# Reading substitutions in a minibinder against a DUF5069 protein

The target is a DUF5069 domain-containing protein from Cerasicoccus.

Target sequence: MKFVPLIPSTACGPLGVKHLPRLWLKVSLHTQDKLRKDYNGIGSGFDRMTLEALDIEQEAFENYITQERPTYIELEAWVNTHYGNKLDPRKIAALNRMIETYQHSAETRAQILDEAGIADDQSLMTASMLNNIDDWSNFHKAFLE

Starting binder: MSEEEYLRKLAEWRDEAREVLIQIVQMRAARAKYAEKPNDAKSREAVATLDEMIKLAEKLYKDINDAYNKLAS

Backbone model:
Amino acid sequence: MKFVPLIPSTACGPLGVKHLPRLWLKVSLHTQDKLRKDYNGIGSGFDRMTLEALDIEQEAFENYITQERPTYIELEAWVNTHYGNKLDPRKIAALNRMIETYQHSAETRAQILDEAGIADDQSLMTASMLNNIDDWSNFHKAFLE
Amino acid sequence: MSEEEYLRKLAEWRDEAREVLIQIVQMRAARAKYAEKPNDAKSREAVATLDEMIKLAEKLYKDINDAYNKLAS
Repeated sequence: MKFVPLIPSTACGPLGVKHLPRLWLKVSLHTQDKLRKDYNGIGSGFDRMTLEALDIEQEAFENYITQERPTYIELEAWVNTHYGNKLDPRKIAALNRMIETYQHSAETRAQILDEAGIADDQSLMTASMLNNIDDWSNFHKAFLE
Repeated sequence: MSEEEYLRKLAEWRDEAREVLIQIVQMRAARAKYAEKPNDAKSREAVATLDEMIKLAEKLYKDINDAYNKLAS
């Protein structure tokens, strides 16, 4: 059984890093072969931006989650233990602004909204809102046919 | 950060996890009606998947709530 990663990118834990909970969920599911094929464990968009903002190497992040299977709270403790002295509040703030404001191309927005059956009245512009809609569309497609 | 600030941030994260759980529960309720039909195996499979997703979201909420209560005690 494979799952859609339903934590939105705008969510954050106590560390204050948006997207990090969604990234944790995607990698946790991926390492257990429970992530739907529509999703990468670590992709090139927000996933990579989040790791870059924290100065965490992709392989280290993947290996920790694969080996220890942490809860989200345990993951944040690991980040604080191994990267806490090197966390840059300015990079985190910049990441959070990007997560909140990044907009997909007009073509991508139109495709997501059309697949969801929602008219494009330009009230749903951010990638985070559109990706959340797309998550539910992907779930429904899996079970409509 | 202070212990009081961390507890407040844990409570906020717990609220976000609760919102995820509520959304999954609402989707299950919307699909459950179709899963009762004998010729709709896809809707039964969707409900089974949503039930597992509810368990995952409940576990997430419980882990946060346990961390909050342990620190607040």

Every structure here is a computed model, and every binding outcome is a prediction rather than a measurement.

## Design 1: I22V

Carrying I22V, the binder is predicted to bind about as well as the starting sequence, our baseline. Neither isoleucine nor valine at this helix 1 position keeps steady contact with the target, so losing a methyl group seems to matter little. We keep Ile22.

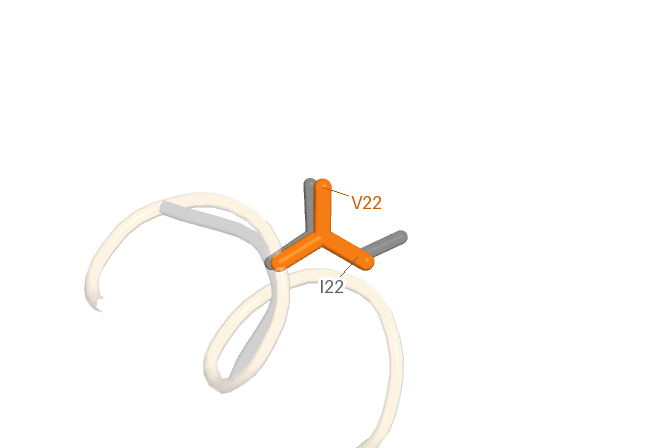
I22V has no target residue close enough to draw; close-ups show old side chains in gray, new ones in orange and target residues in blue. Only one of the repeated predictions is pictured each time, with dashes for its possible hydrogen bonds; a bond that most other predictions lack is treated as absent in the text.

## Design 2: A46L

Bearing A46L, the binder is expected to bind less strongly. Ala46, in helix 2, lies against the target's Phe139 and Phe143. Leucine meets the same rings without finding a new partner, which suggests a snug site with little use for extra bulk. Ala46 stays.

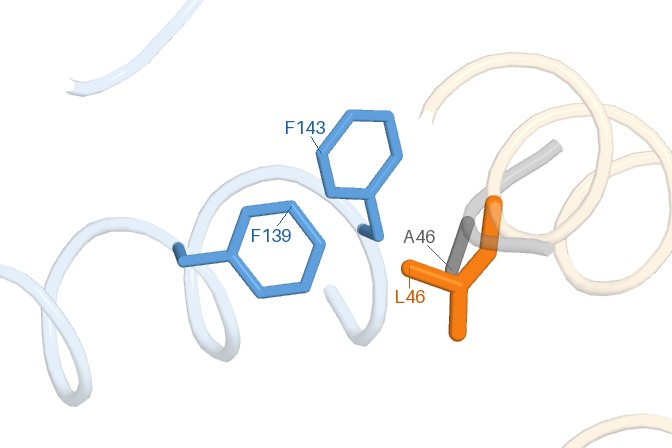
A46L beside target Phe139 and Phe143.

## Design 3: K42D

K42D is predicted to be highly detrimental to binding. The binder's Lys42, in helix 2, rests on target Phe143, whereas the aspartate variant cannot be placed reliably. Lysine offers a long hydrocarbon stem and a positive tip, both plausible partners for an aromatic ring, and aspartate offers neither. We discard it.

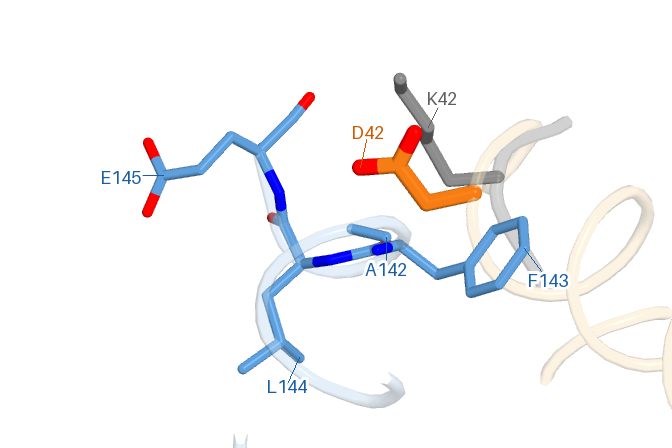
K42D, overlaid on the earlier pose, near target Ala142, Phe143, Leu144 and Glu145.

## Design 4: L10M, V20M, A46F, L50M

Per the model, L10M, V20M, A46F and L50M together probably impair recognition severely. In helix 1, Met10 keeps target Pro14 and adds Ile73, while Met20 touches Ile7, which valine only grazed. Phe46 and Met50 retain their predecessors' aromatic partners.

These contacts do not explain the loss. Crowding at position 46 would fit design 2, but no substitution is isolated here. The baseline stands.

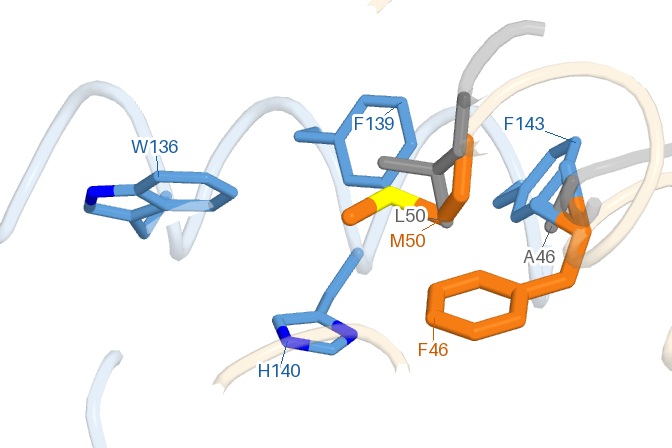
A46F and L50M with target Trp136, Phe139, His140 and Phe143.

## Design 5: A46V

With A46V, the binder is predicted to bind far worse than the baseline. Alanine's fit against target Phe139 and Phe143 gives way to an uncertain binding arrangement. Valine branches next to the backbone and suits helices less well, so it may be even more awkward than leucine in this apparently tight space. We retain alanine.

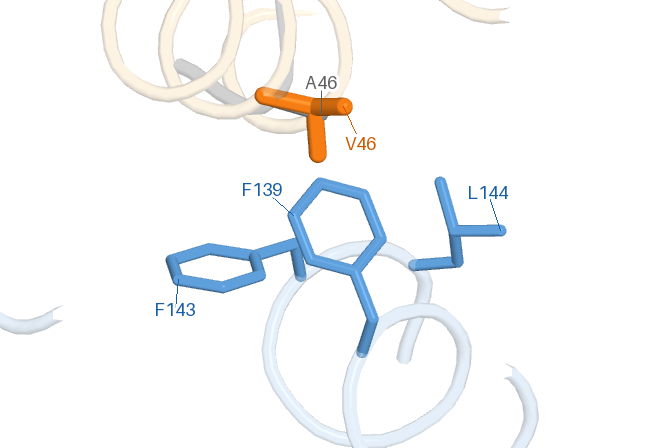
A46V near target Phe139, Phe143 and Leu144.

## Design 6: W13K

Bearing W13K, the binder holds the target much less strongly in the model. Its Trp13, in helix 1, spreads across the target's Cys12, Gly13, Pro14, Pro21 and Tyr72. With lysine, no dependable complex emerges, probably because a charged group is a poor cover for this largely nonpolar patch. The substitution is dropped.

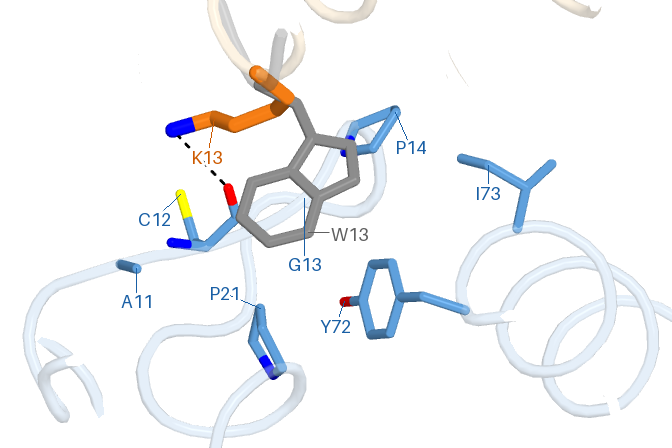
W13K amid target residues including Cys12, Gly13, Pro14, Pro21 and Tyr72.

## Design 7: K42L

Applied to this binder, K42L is predicted to be very harmful. Where lysine lies along target Phe143, leucine only brushes Phe143 and Leu144. Hydrophobicity alone is evidently not enough. Since aspartate also fares badly, the site may need lysine's reach, its positive charge or both. Lys42 remains.

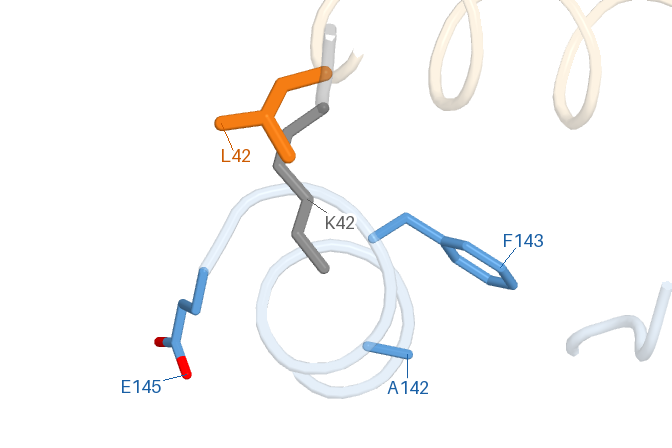
K42L near target Ala142, Phe143 and Glu145.

## Design 8: R31I, K42N, A46V, L50M

According to the model, combining R31I, K42N, A46V and L50M probably damages recognition badly. In the baseline, Arg31 skims target His140 and Leu144, and the other replaced residues meet Phe139 or Phe143. The variant has no trustworthy placement. A46V is very costly even alone, so we learn little about its companions and keep none.

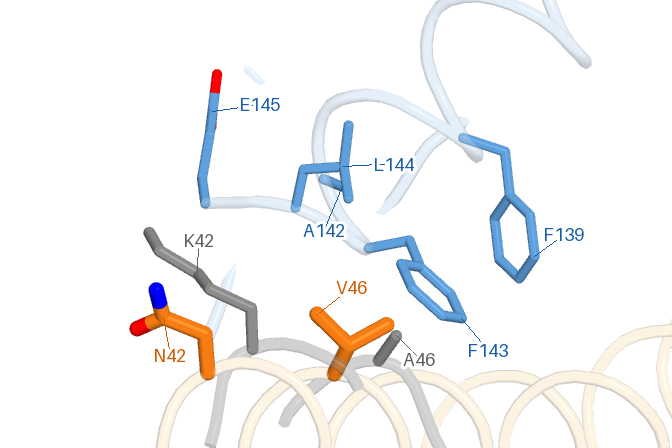
A46V and K42N with target Phe139, Ala142, Phe143, Leu144 and Glu145.

## Design 9: W13L, E16F, E19H, L56M

Carrying W13L, E16F, E19H and L56M, the binder is predicted to outperform the baseline. Leu13 keeps only target Tyr72 from tryptophan's broad footprint. Phe16 meets the target's Ile7 and Pro8, whereas glutamate touched Ala11. His19, like Glu19, makes no lasting contact. In helix 2, Met56 keeps target Phe3 and reaches Leu29.

Elsewhere, the binder's Met27 trades target Trp136 for Phe143 and Leu144. Exchanging a charge for a ring beside a nonpolar loop may help, as may methionine's reach, but the credit belongs to the group. This becomes the baseline.

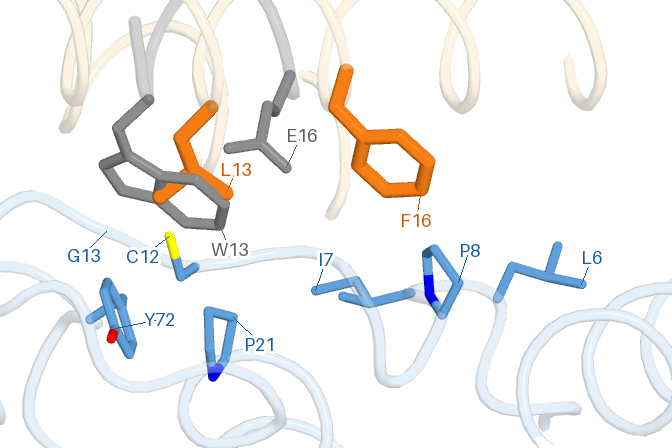
W13L and E16F with target residues including Ile7, Pro8, Pro21 and Tyr72.

## Design 10: V20E

With V20E, predicted binding is much weaker. The binder's Val20 makes only glancing contact with target Leu6 and Trp136, yet glutamate leaves the complex poorly defined. A charge between these hydrophobic groups would probably lose contact with water and gain little in return. We keep valine.

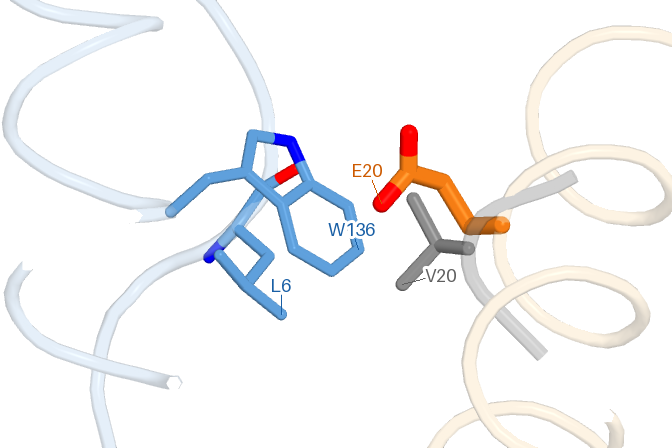
V20E near target Leu6 and Trp136.

## Design 11: M56P

M56P is expected to be strongly detrimental. Methionine's contacts with target Phe3 and Leu29 disappear, and the binder shifts: its Met1, Tyr6 and Leu10 leave target Pro14, while Leu13 arrives there. Proline cannot donate a backbone hydrogen bond, so it may distort helix 2 as well as remove useful surface. Met56 is retained.

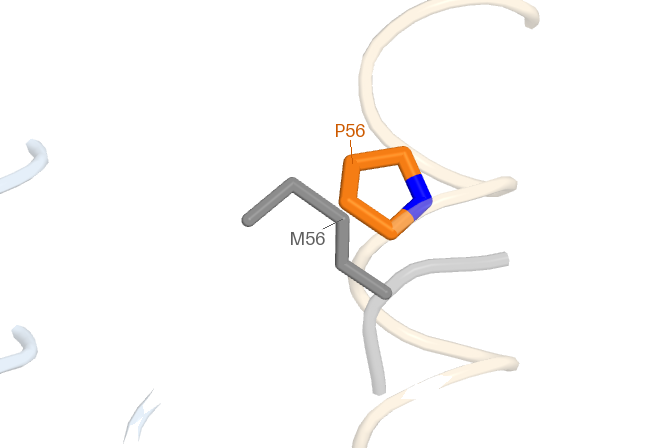
M56P, with the old binder overlaid on the new pose and no target residue near enough to draw.

## Design 12: T49I

Per the model, T49I probably enhances recognition. Threonine at this helix 2 position touches the target's Met1, Phe3 and Phe143; isoleucine touches Lys2, Phe3, Phe139 and Phe143. Replacing the hydroxyl with hydrocarbon plausibly suits this aromatic cluster.

The binder also shifts, bringing its Glu12, Leu13 and Phe16 against target Cys12, Pro14 and Ala11, respectively. A similar rearrangement accompanies the loss in design 11, so movement alone is an unlikely explanation. Ile49 joins the baseline.

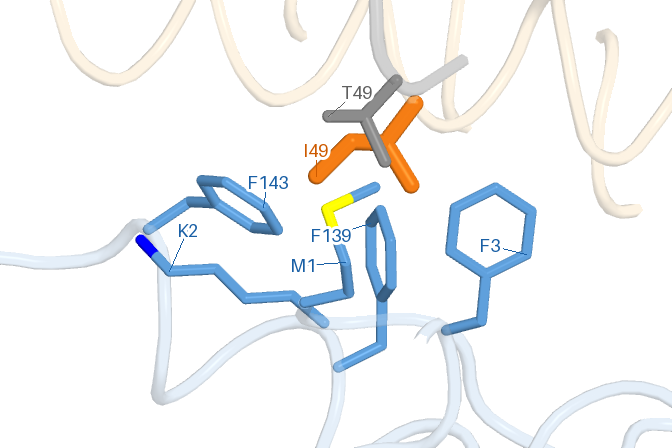
T49I among target Met1, Lys2, Phe3, Phe139 and Phe143.

## Design 13: E12L

Carrying E12L, the binder is predicted to bind better than the baseline. Glutamate at this helix 1 position lies against target Cys12, while leucine settles on Pro14, whose nonpolar ring is a likely better match for hydrocarbon than for charge.

The binder's Gln23 gains target Pro8, and its Ile49 and Glu52 gain target Met1. The improvement comes despite a lost salt bridge between binder Glu45 and target Lys2. We carry Leu12 forward.

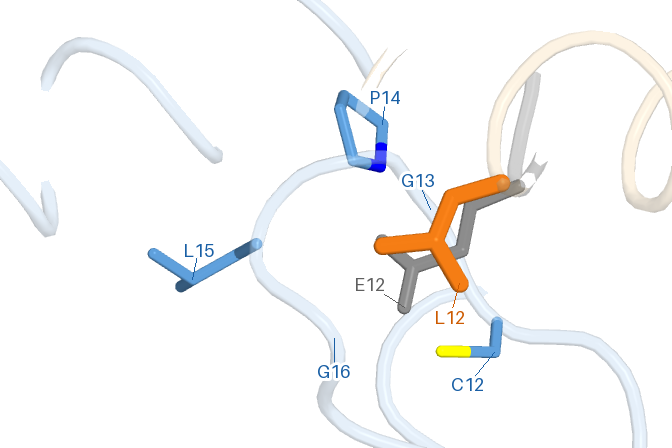
E12L beside the target stretch from Cys12 to Gly16.

## Design 14: M27E

Bearing M27E, the binder is expected to bind far less strongly. Its Met27, in helix 1, now nestles against target Leu6 and Trp136, and with glutamate the model finds no convincing arrangement. As in design 10, this hydrophobic surface appears to reject a carboxylate. Methionine stays.

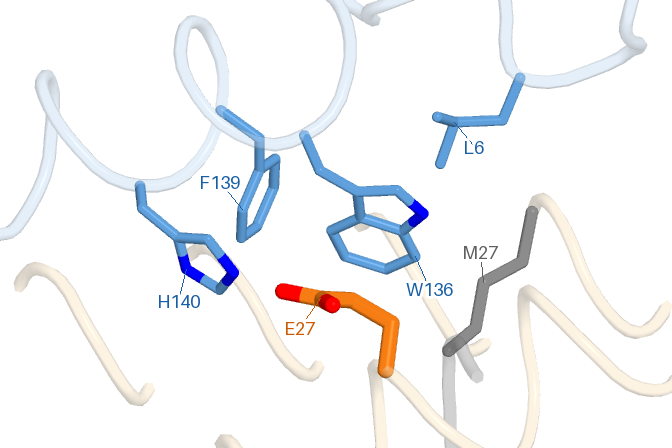
M27E, overlaid on the earlier pose, with target Leu6, Trp136, Phe139 and His140.

## Design 15: E45D, A46L, L50I, D63A

Applied together, E45D, A46L, L50I and D63A are predicted to be very detrimental. The shorter Asp45 only grazes target Phe143, Leu46 loses Phe139, and Ile50 loses Trp136. Ala63 keeps a faint contact with target Ile73 but not Thr71. Helix 2 seems to fit the aromatic patch less well, though only A46L has been tested alone. We reject the set.

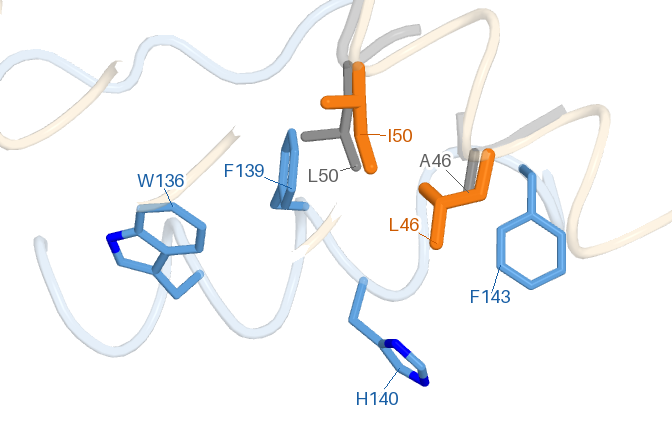
A46L and L50I with target Trp136, Phe139, His140 and Phe143.

## Design 16: F16Y, A46M, I49L, D63N

In the model, F16Y, A46M, I49L and D63N jointly appear to impair recognition severely. The baseline's Phe16 now covers target Ala11, Cys12, Gly13, Pro21 and Tyr72, while its Ala46 and Ile49 share Phe139 and Phe143. The variant's position is unresolved. A buried hydroxyl at 16 or bulk at 46 could be responsible, but we cannot separate the substitutions. None is kept.

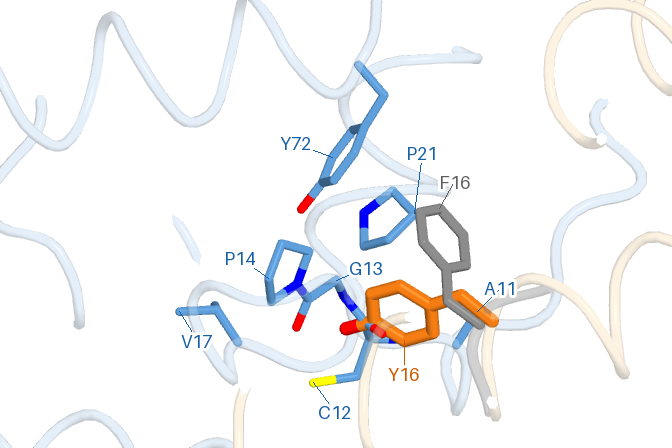
F16Y, overlaid on the earlier pose, with target residues including Ala11, Cys12, Gly13, Pro21 and Tyr72.

## Design 17: L50Y

With L50Y, the binder is predicted to bind worse than the baseline. Leucine touches both Trp136 and Phe139 of the target; tyrosine keeps only Phe139. The binder's Gln23 gains a hydrogen bond to the backbone of target Leu6 but stops packing against Leu6 and Pro8. The larger, rigid ring may fit less well between the target's aromatics. Leu50 remains.

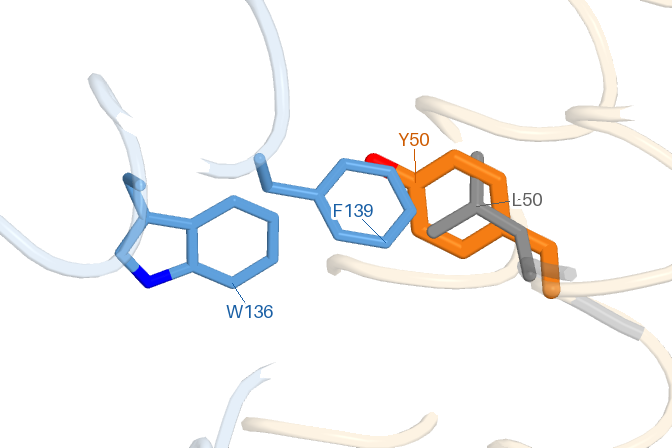
L50Y beside target Trp136 and Phe139.

## Design 18: H19Y, A41P, A57S, N69E

Bearing H19Y, A41P, A57S and N69E, the binder has roughly unchanged predicted affinity. The binder's His19 touches target Ala11; tyrosine adds Pro8 and Thr10, hydrogen-bonding to the latter. The other positions, all in helix 2, make no consistent target contact before or after. The added contacts bring no net gain, although opposing effects could be cancelling. The baseline is unchanged.

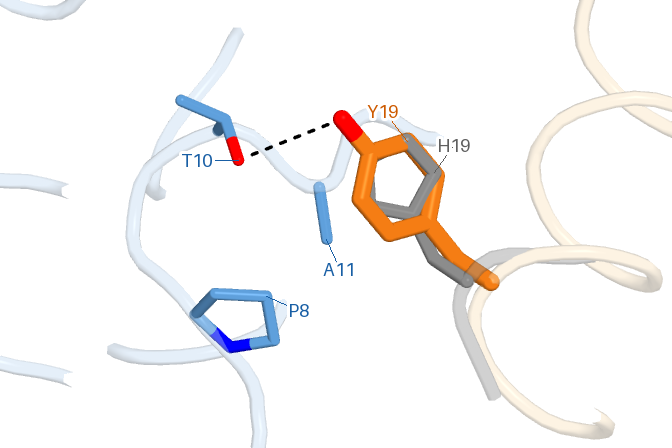
H19Y with target Pro8, Thr10 and Ala11.

## Design 19: L13Q

L13Q is predicted to be highly detrimental. The binder's Leu13 sits against target Pro14, and glutamine leaves the binding mode uncertain. Taken with W13K, this suggests that position 13 needs a hydrophobic side chain, with even an uncharged polar one a poor replacement. We keep leucine.

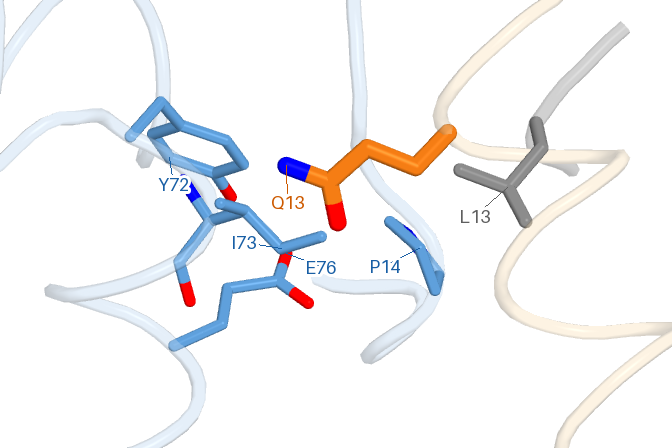
L13Q near target Pro14, Tyr72, Ile73 and Glu76.

## What the target wants

The best binder overall is design 13, carrying E12L, W13L, E16F, E19H, T49I and L56M. It is predicted to bind far better than the start, with a confidently modelled interface.

Final binder: MSEEEYLRKLALLRDFARHVLIQIVQMRAARAKYAEKPNDAKSREAVAILDEMIKMAEKLYKDINDAYNKLAS

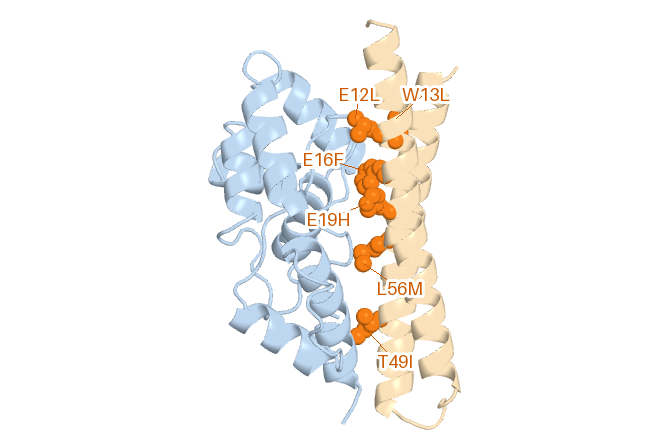
The final complex, with the target in pale blue, the binder in pale orange and side chains that differ from the start as orange spheres.

On helix 1, the predictions favor nonpolar cover for the target's early loop: binder Leu12 and Leu13 against Pro14, and Phe16 across Ala11 to Gly13, Pro21 and Tyr72. They also favor hydrophobic residues at binder positions 20 and 27, near target Leu6 and Trp136. The binder's Gln26 and Tyr34 hydrogen-bond to target Trp136 and His140, though neither was varied.

On helix 2, they favor a close fit around target Phe139 and Phe143: a long, positive lysine at 42, a small alanine at 46, isoleucine at 49 and leucine at 50. The binder's Met53 and Met56 extend this surface to target Phe3, and its untested Leu60 meets Trp24.

The predictions argue against polar residues at binder position 13, negative charge at 20 or 27, shorter side chains at 42, anything larger than alanine at 46, tyrosine at 50 and proline at 56. Here, matching size and polarity to each site is a better guide than simply adding contacts.